Recognition of a Streptomyces DUF7848 protein by a nanobody

The surface covered on this target, a DUF7848 domain-containing protein from Streptomyces, is made of short stretches of strand and the loops beside them. It mixes acidic side chains and small polar groups with exposed methionine, valine and phenylalanine. The binder is a nanobody, numbered sequentially along its chain rather than by an antibody convention. All structures and changes in binding described here come from a computational model that scores predicted interfaces, and none is measured.

Target sequence: MMAITKIWRFADWVLKLETSNSRPMYEMECVSCDATSGVAEEPTGPQDWALKHAGRTQHTLFRALHTCFFHAVPKTVRE

Starting nanobody: DVQLQASGGGSVQAGGSLRLSCVASQNISEFLLVGWYRQVPGSQRERVALILNQFLEYAGSVEGRFTISRDNAKNSIYLQMNNLKPEDSAVYYCRASNGTSYWGQGTQVTVSS

Predicted structure:
């Protein structure tokens, strides 16, 4: 998983992706009802669930949830 | 297949406390998500408190009053609810998810003014 770094103008901070004990998580939620796919480490399972749900229920709009965590840390300046 | 058994609900006066418990039939210590949701009749189920990997997340309406915890040795998830308000009345469901979502059967919490 690639780290995303962002520098804020008024504070020399960077965003570092949390990778110690966390992986990105994926879930699909039906907008029309309370159904969810379950949380997975890959998007394909939730996507497959959404397609099956649409076939069973004719509910066709889903919210995709992608969860990952970042730490904002002070940038260490090196010359 | 994981079975979740929720308990600890009941009736309490506003300002009171309750502790909900959810026991899993197998080891859930490595699950990506465990937590509590609640539902009032006529509304969609809403998130209350979650453990996402090692991070905690609370709904704003319960922040500072509710504490989620887990005991991996007992395969259990807990919700300590303090300073309860009538608005907290709902059926509370525990959830554990890792590829598949498993839900408890629900436990009723009723807070009277």
């Amino acid at each position: 998983m690639m780290a995303i770094t962002k520098i804020w103008r008024f504070a020399d901070w960077v965003l570092k992706l949390e990778t110690s004990n966390s992986r990105p998580m994926y879930e699909m939620e039906c907008v029309s009802c309370d159904a969810t796919s379950g949380v997975a480490e890959e998007p394909t399972g939730p996507q497959d669930w959404a397609l099956k749900h649409a076939g069973r229920t004719q509910h066709t709009l889903f919210r995709a949830l992608h969860t990952c965590f970042f730490h904002a840390v002070p940038k260490t300046v090196r010359e | 297949d994981v079975q979740l058994q929720a308990s600890g609900g009941g009736s309490v006066q506003a300002g009171g406390s309750l502790r909900l418990s959810c026991v899993a039939s197998q080891n859930i210590s490595e699950f990506l998500l465990v937590g509590w949701y609640r539902q009032v009749p006529g509304s969609q189920r809403e998130r209350v408190a979650l453990i996402l990997n090692q991070f905690l997340e609370y709904a704003g309406s319960v922040e500072g009053r509710f504490t989620i915890s887990r005991d991996n040795a007992k395969n259990s998830i807990y919700l300590q609810m303090n300073n309860l308000k009538p608005e907290d009345s709902a059926v509370y469901y525990c959830r554990a998810s890792n590829g598949t979502s498993y839900w408890g059967q629900g436990t009723q919490v009723t807070v009277s003014s």

At the start, the binder's CDR1 sets Leu32 and Leu33 against target Val39, while CDR2 covers target Glu18, Asn21, Ser22, Met25 and Phe69. CDR3 follows the target loop from Thr36 to Val39 and reaches Glu27, and framework residues Gln39 and Arg45 hydrogen-bond to target Asp34. Each step makes replacements in the binder and is compared with the reference, the best design so far.

The first step changes asparagine 53 to tryptophan and serine 97 to tyrosine, and is predicted to be harmful. In the reference, Asn53 of CDR2 hydrogen-bonds to target Ser22 and touches Met25, while Ser97 of CDR3 lies against target Val39 and bonds to its backbone. The variant cannot be placed on the target with confidence. Either large ring might crowd the interface.

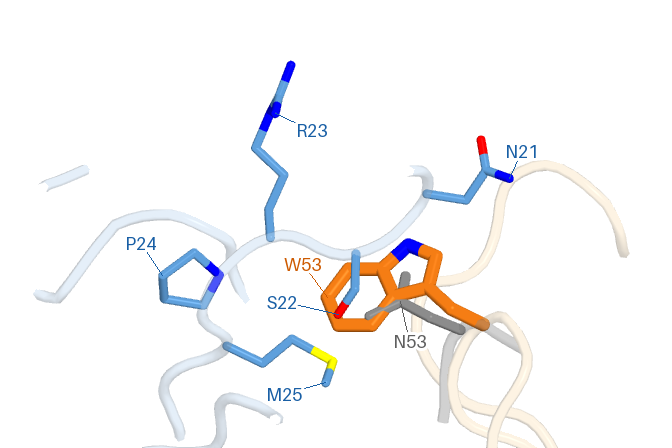
Asparagine 53 to tryptophan near target Ser22 and Met25, overlaid on the reference pose, with the old side chain gray, the new one orange and target residues blue. Dashes in these pictures mark polar contacts in a single prediction; the text counts only contacts that most of the models share.

Leucine 32 to tyrosine, leucine 52 to isoleucine and serine 101 to glycine together give a design that is inferior by the score. Leu32 in CDR1 had rested on target Met25, Val39, Ala40 and Glu41, and Leu52 in CDR2 on Phe69, whereas Ser101 in CDR3 only grazed the target. No reliable binding geometry emerges. Reshaping the leucines may spoil their fit, but the three effects cannot be separated.

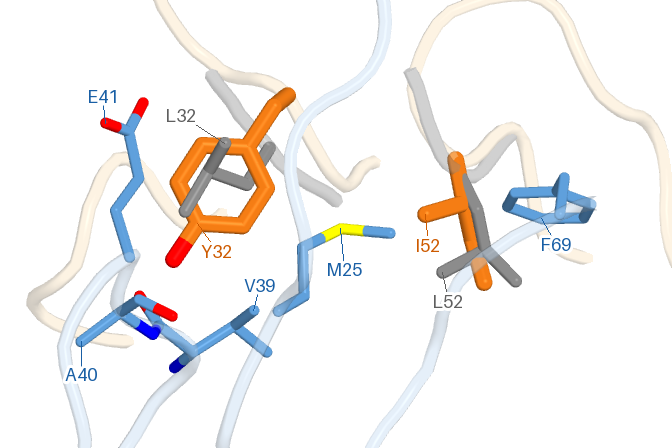
Leucine 32 to tyrosine and leucine 52 to isoleucine, overlaid on the reference pose, with target Met25, Val39 and Phe69.

Arginine 95 to methionine, made alone, is computed to be unfavorable. This CDR3 arginine forms a salt bridge with target Glu27 and a hydrogen bond with Thr36, and without it the pose becomes uncertain. Methionine is also long and flexible but has no charge or donor groups, which suggests that the site depends on arginine's polar tip.

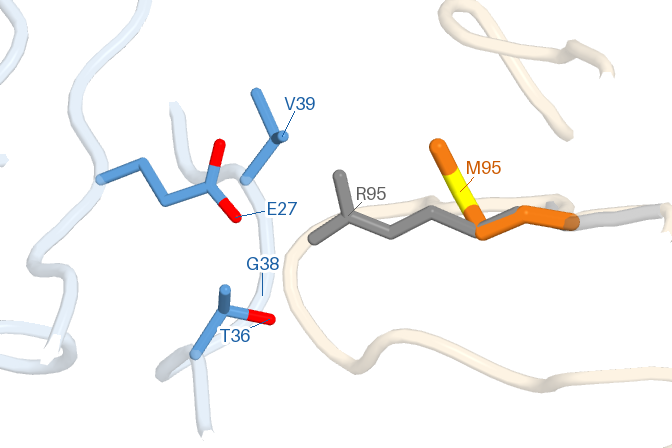
Arginine 95 to methionine, overlaid on the reference pose, with target Glu27 and Thr36.

Next, serine 101 to tyrosine is predicted to be harmful. The serine makes only glancing contact with target Thr36, Gly38 and Val39, so there is little to lose, yet the variant has no dependable pose. Perhaps the space beside this loop cannot take an aromatic ring.

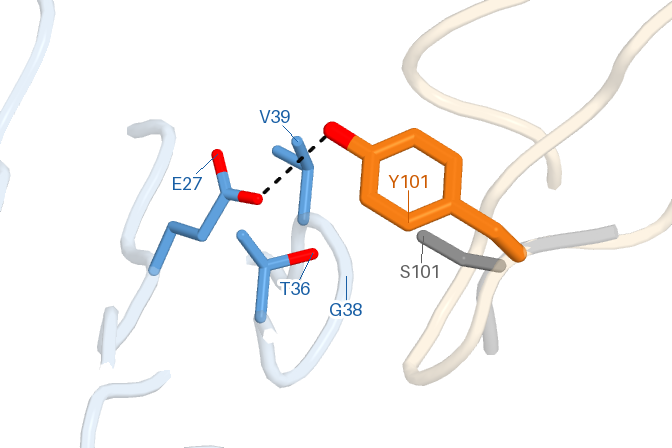
Serine 101 to tyrosine beside target Thr36, Gly38 and Val39.

Combining arginine 95 to phenylalanine with serine 97 to glutamate is inferior by the score, and the model settles on no convincing complex. Phenylalanine cannot reproduce the salt bridge to target Glu27, and glutamate lacks the hydroxyl that serine offers the Val39 backbone. Removing a positive charge while adding a negative one probably suits this acidic surface poorly.

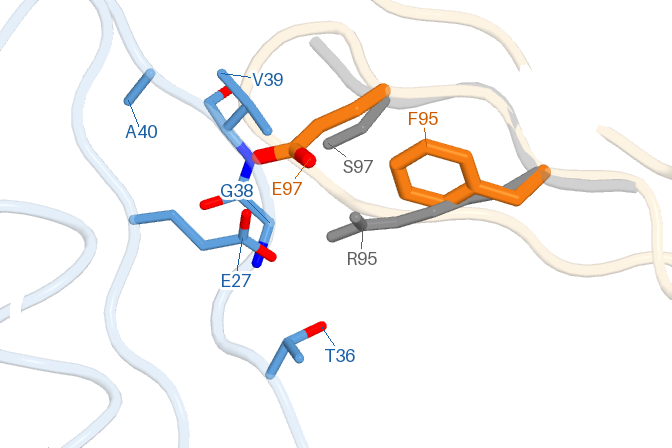
Arginine 95 to phenylalanine and serine 97 to glutamate, overlaid on the reference pose, with target Glu27, Thr36 and Val39.

Serine 101 to asparagine is computed to be favorable. Where serine only brushed the loop, asparagine hydrogen-bonds to both the backbone and the side chain of target Thr36. Its amide appears to supply the reach that serine lacks without the bulk of tyrosine. The design with Asn101 becomes the reference.

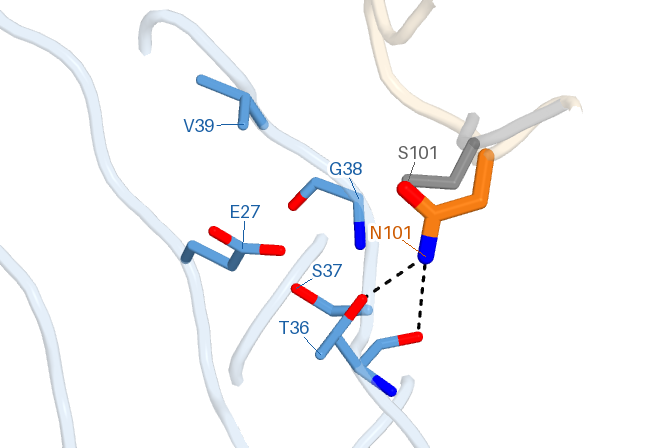
Serine 101 to asparagine beside target Thr36, Ser37 and Gly38.

In CDR2, asparagine 53 to tyrosine and phenylalanine 55 to histidine are jointly superior by the score. Tyr53 gives up asparagine's hydrogen bonds to target Ser22 and the Arg23 backbone, but lies across Ser22, Arg23 and Met25 and bonds to Glu41. His55 keeps phenylalanine's contact with target Glu18 and Phe69, loses that with Asn21 and Ser22, and adds a hydrogen bond to Glu18. Binder Leu32 also leaves Met25. Each new ring combines packing with a polar group that meets a carboxylate, a plausible source of the gain. Both are carried forward.

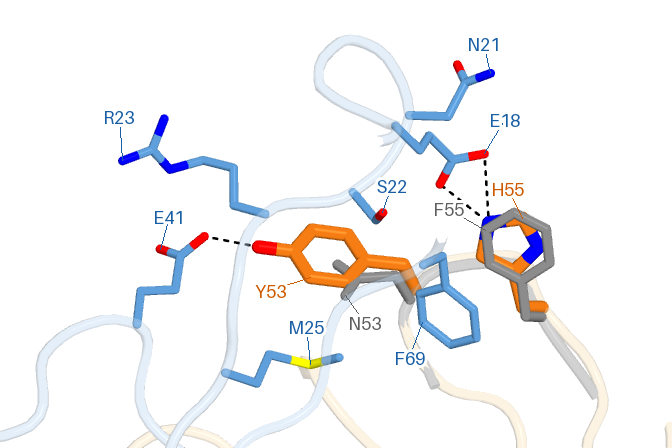
Asparagine 53 to tyrosine and phenylalanine 55 to histidine among target Glu18, Ser22, Met25, Glu41 and Phe69.

Glutamine 54 to glutamate with asparagine 98 to arginine is predicted to be harmless, leaving the design about level. In CDR3, Arg98 exchanges a faint contact with target Val39 for a salt bridge to Glu41. In CDR2, Glu54 loses glutamine's hydrogen bond to the backbone of target Asn21 and hardly meets that residue. A gain and a loss may cancel here, and the reference is unchanged.

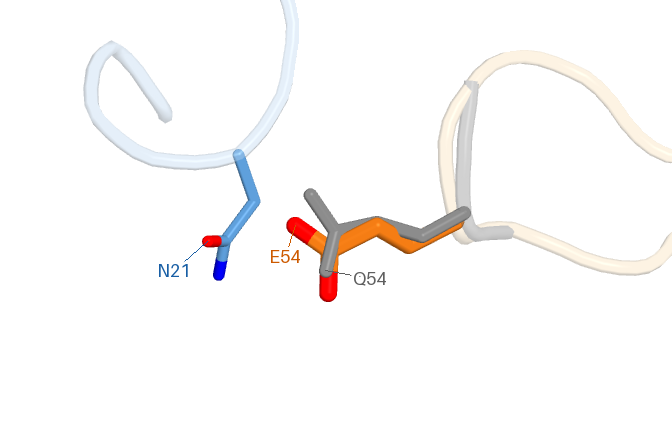
Glutamine 54 to glutamate beside target Asn21.

Paired instead with glycine 99 to glutamate, asparagine 98 to arginine is computed to be favorable. Arg98 again bridges to target Glu41, this time with Gln54 intact. Glu99 preserves glycine's main-chain hydrogen bond with target Val39 and adds contact with Ala40. The salt bridge, the extra packing or both could account for the improvement, and both replacements enter the reference.

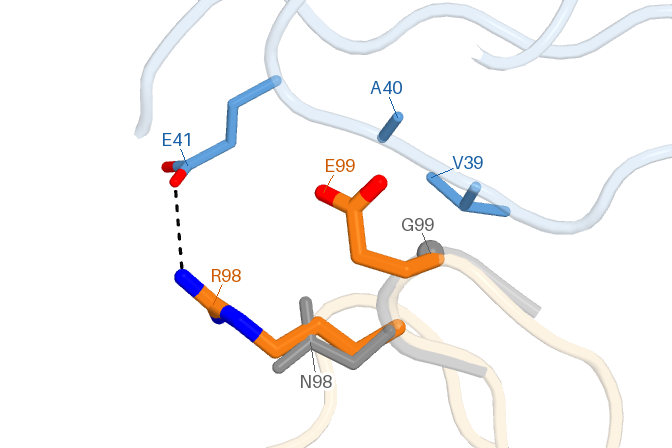
Asparagine 98 to arginine and glycine 99 to glutamate with target Val39, Ala40 and Glu41.

Serine 97 to glycine is predicted to be very harmful. The hydrogen bond and packing with target Val39 disappear, and in CDR2 Leu52 loses touch with target Phe69. So large an effect from so small a side chain suggests that the serine helps seat the whole binder, although glycine may also loosen CDR3.

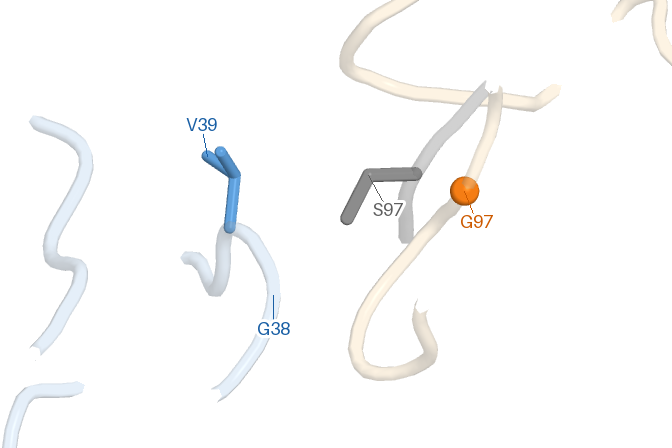
Serine 97 to glycine beside target Gly38 and Val39.

With leucine 32 to arginine and histidine 55 to tryptophan, the design is far inferior by the score. Leu32 had covered target Val39, Ala40 and Glu41, and His55 had bonded to Glu18 beside Phe69. The variant has no trustworthy pose. A charge on the partly nonpolar patch, an oversized ring at position 55, or both could be responsible.

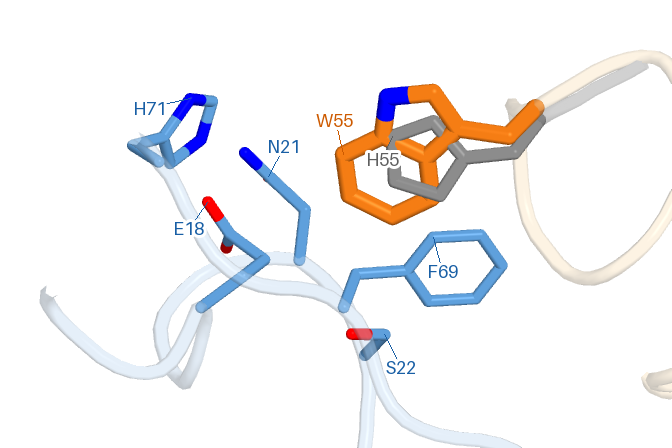
Histidine 55 to tryptophan near target Glu18 and Phe69.

Serine 97 to glutamate together with arginine 98 to lysine is computed to be strongly unfavorable, and the binder's placement becomes uncertain. Lysine keeps the charge that paired with target Glu41, so suspicion falls more naturally on losing serine's fit against Val39, though this step does not isolate it.

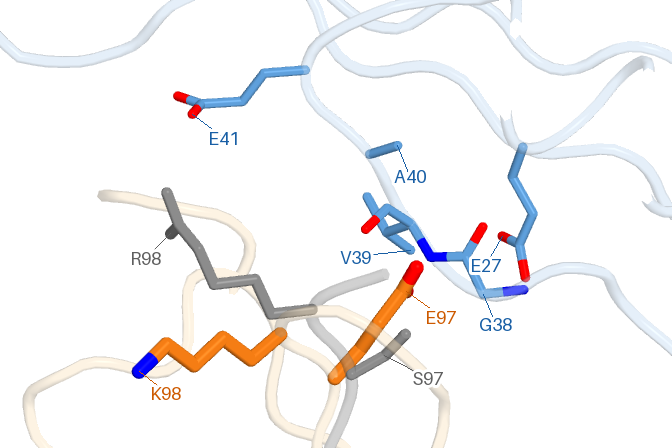
Serine 97 to glutamate and arginine 98 to lysine, overlaid on the reference pose, with target Val39 and Glu41.

Serine 97 to arginine, accompanied by asparagine 101 to serine, is likewise predicted to be very harmful and yields no assured pose. The reversion removes the amide that bonded to target Thr36, while arginine puts a long chain where serine met Val39. Since Ser101 was compatible with a defined pose at the start, crowding at position 97 is a reasonable inference.

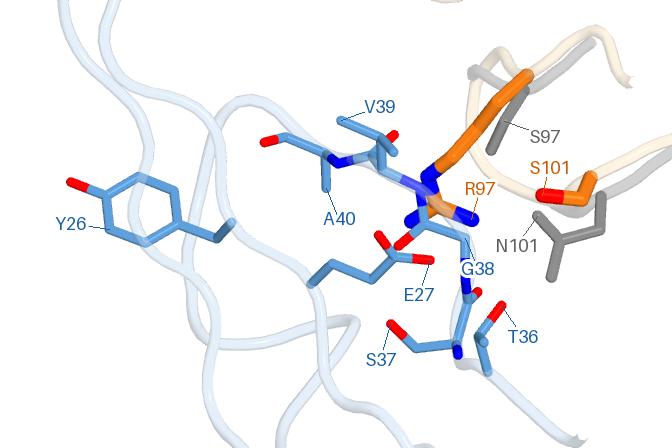
Serine 97 to arginine and asparagine 101 to serine, overlaid on the reference pose, with target Thr36 and Val39.

Glutamate 30 to isoleucine, valine 34 to leucine and glutamate 57 to isoleucine make a design superior by the score. In CDR2, Ile57 rests on target Phe69, which the glutamate scarcely reached, and a hydrocarbon side chain is a natural partner for that ring. The CDR1 positions 30 and 34 have no persistent target contact before or after, so contacts do not explain any part they play. Binder Arg95 and Asn101 also gain hydrogen bonds to the backbone of target Ser37. All three replacements are kept.

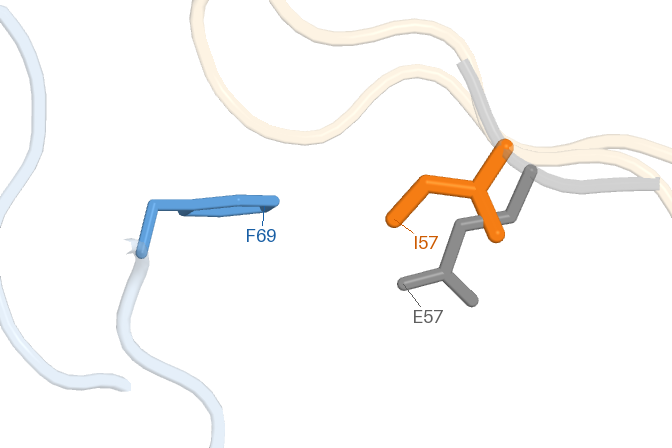
Glutamate 57 to isoleucine beside target Phe69.

Asparagine 101 to valine is computed to be unfavorable. Valine is similar in size but has no polar group, so the hydrogen bonds to target Thr36 and Ser37 give way to marginal contact. Binder Arg45 also loses its bond to Asp34, Arg95 its bond to Ser37, and Ser97 its packing on Val39. The amide thus seems to steady neighboring contacts as well as making its own.

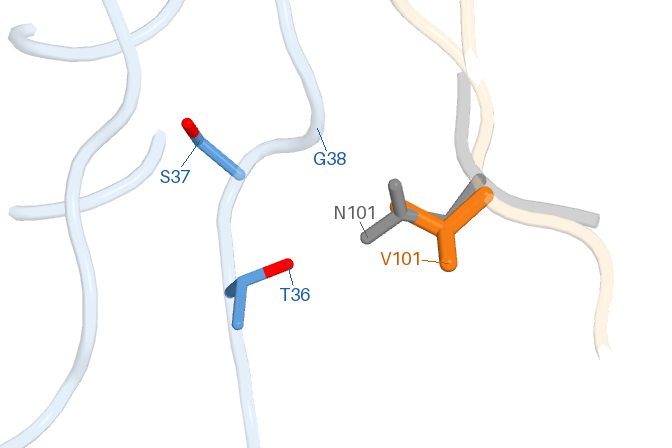
Asparagine 101 to valine beside target Thr36, Ser37 and Gly38.

Histidine 55 to phenylalanine with threonine 100 to histidine is predicted to be harmful. Phenylalanine still lies against target Glu18 and Phe69 but cannot hydrogen-bond to the glutamate, while position 100 in CDR3 only skims target Gly38 either way. The bonds to Ser37 and the contact of binder Glu99 with Ala40 also lapse. The result fits a preference for a polar ring at position 55, although His100 may share responsibility.

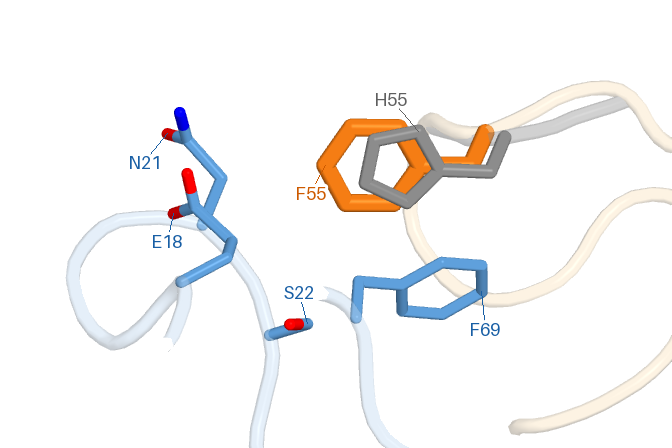
Histidine 55 to phenylalanine near target Glu18 and Phe69.

The best design overall is the one from the fourteenth step, carrying Ile30, Leu34, Tyr53, His55, Ile57, Arg98, Glu99 and Asn101. It is far superior to the start by the score, and its interface is predicted with confidence.

Final nanobody: DVQLQASGGGSVQAGGSLRLSCVASQNISIFLLLGWYRQVPGSQRERVALILYQHLIYAGSVEGRFTISRDNAKNSIYLQMNNLKPEDSAVYYCRASRETNYWGQGTQVTVSS

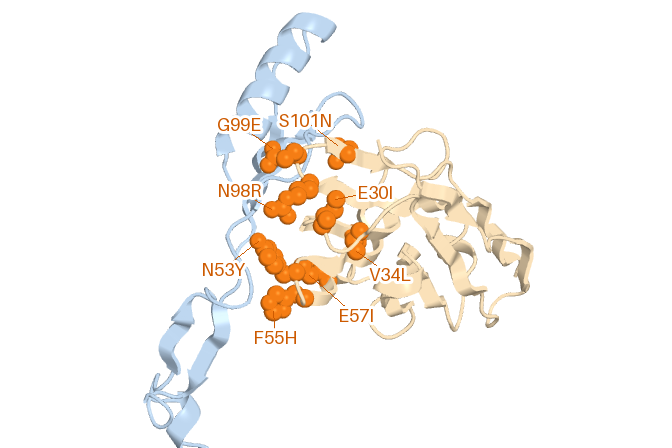
The whole final complex, with the target pale blue, the binder pale orange and side chains that differ from the start as orange spheres.

The predictions favor a binder whose CDR3 is closely matched to the target loop from Thr36 to Glu41. The clearest preferences, each tested by a single replacement, are arginine at 95 for target Glu27, serine at 97 for Val39, and asparagine at 101 for Thr36 and Ser37. Evidence from combined replacements supports Arg98 opposite Glu41, Glu99 against Ala40, and the polar rings Tyr53 and His55 facing Glu41 and Glu18. Nonpolar cover comes from binder Leu32 and Leu33 on target Val39, Leu52 on Met25 and Phe69, and Ile57 on Phe69. In the final model, binder Gln54 holds the Asn21 backbone, framework Gln39, Gln44 and Arg45 meet the target around Asp34, and Arg47 pairs with Glu29.

The predictions argue against uncharged, nonpolar residues at 95, against either deleting or enlarging the side chain at 97, and against bulky or nonpolar residues at 101. Tryptophan at 53 or 55 and tyrosine or arginine at 32 appear only in inferior combinations, so they merit caution even though their individual effects are unknown.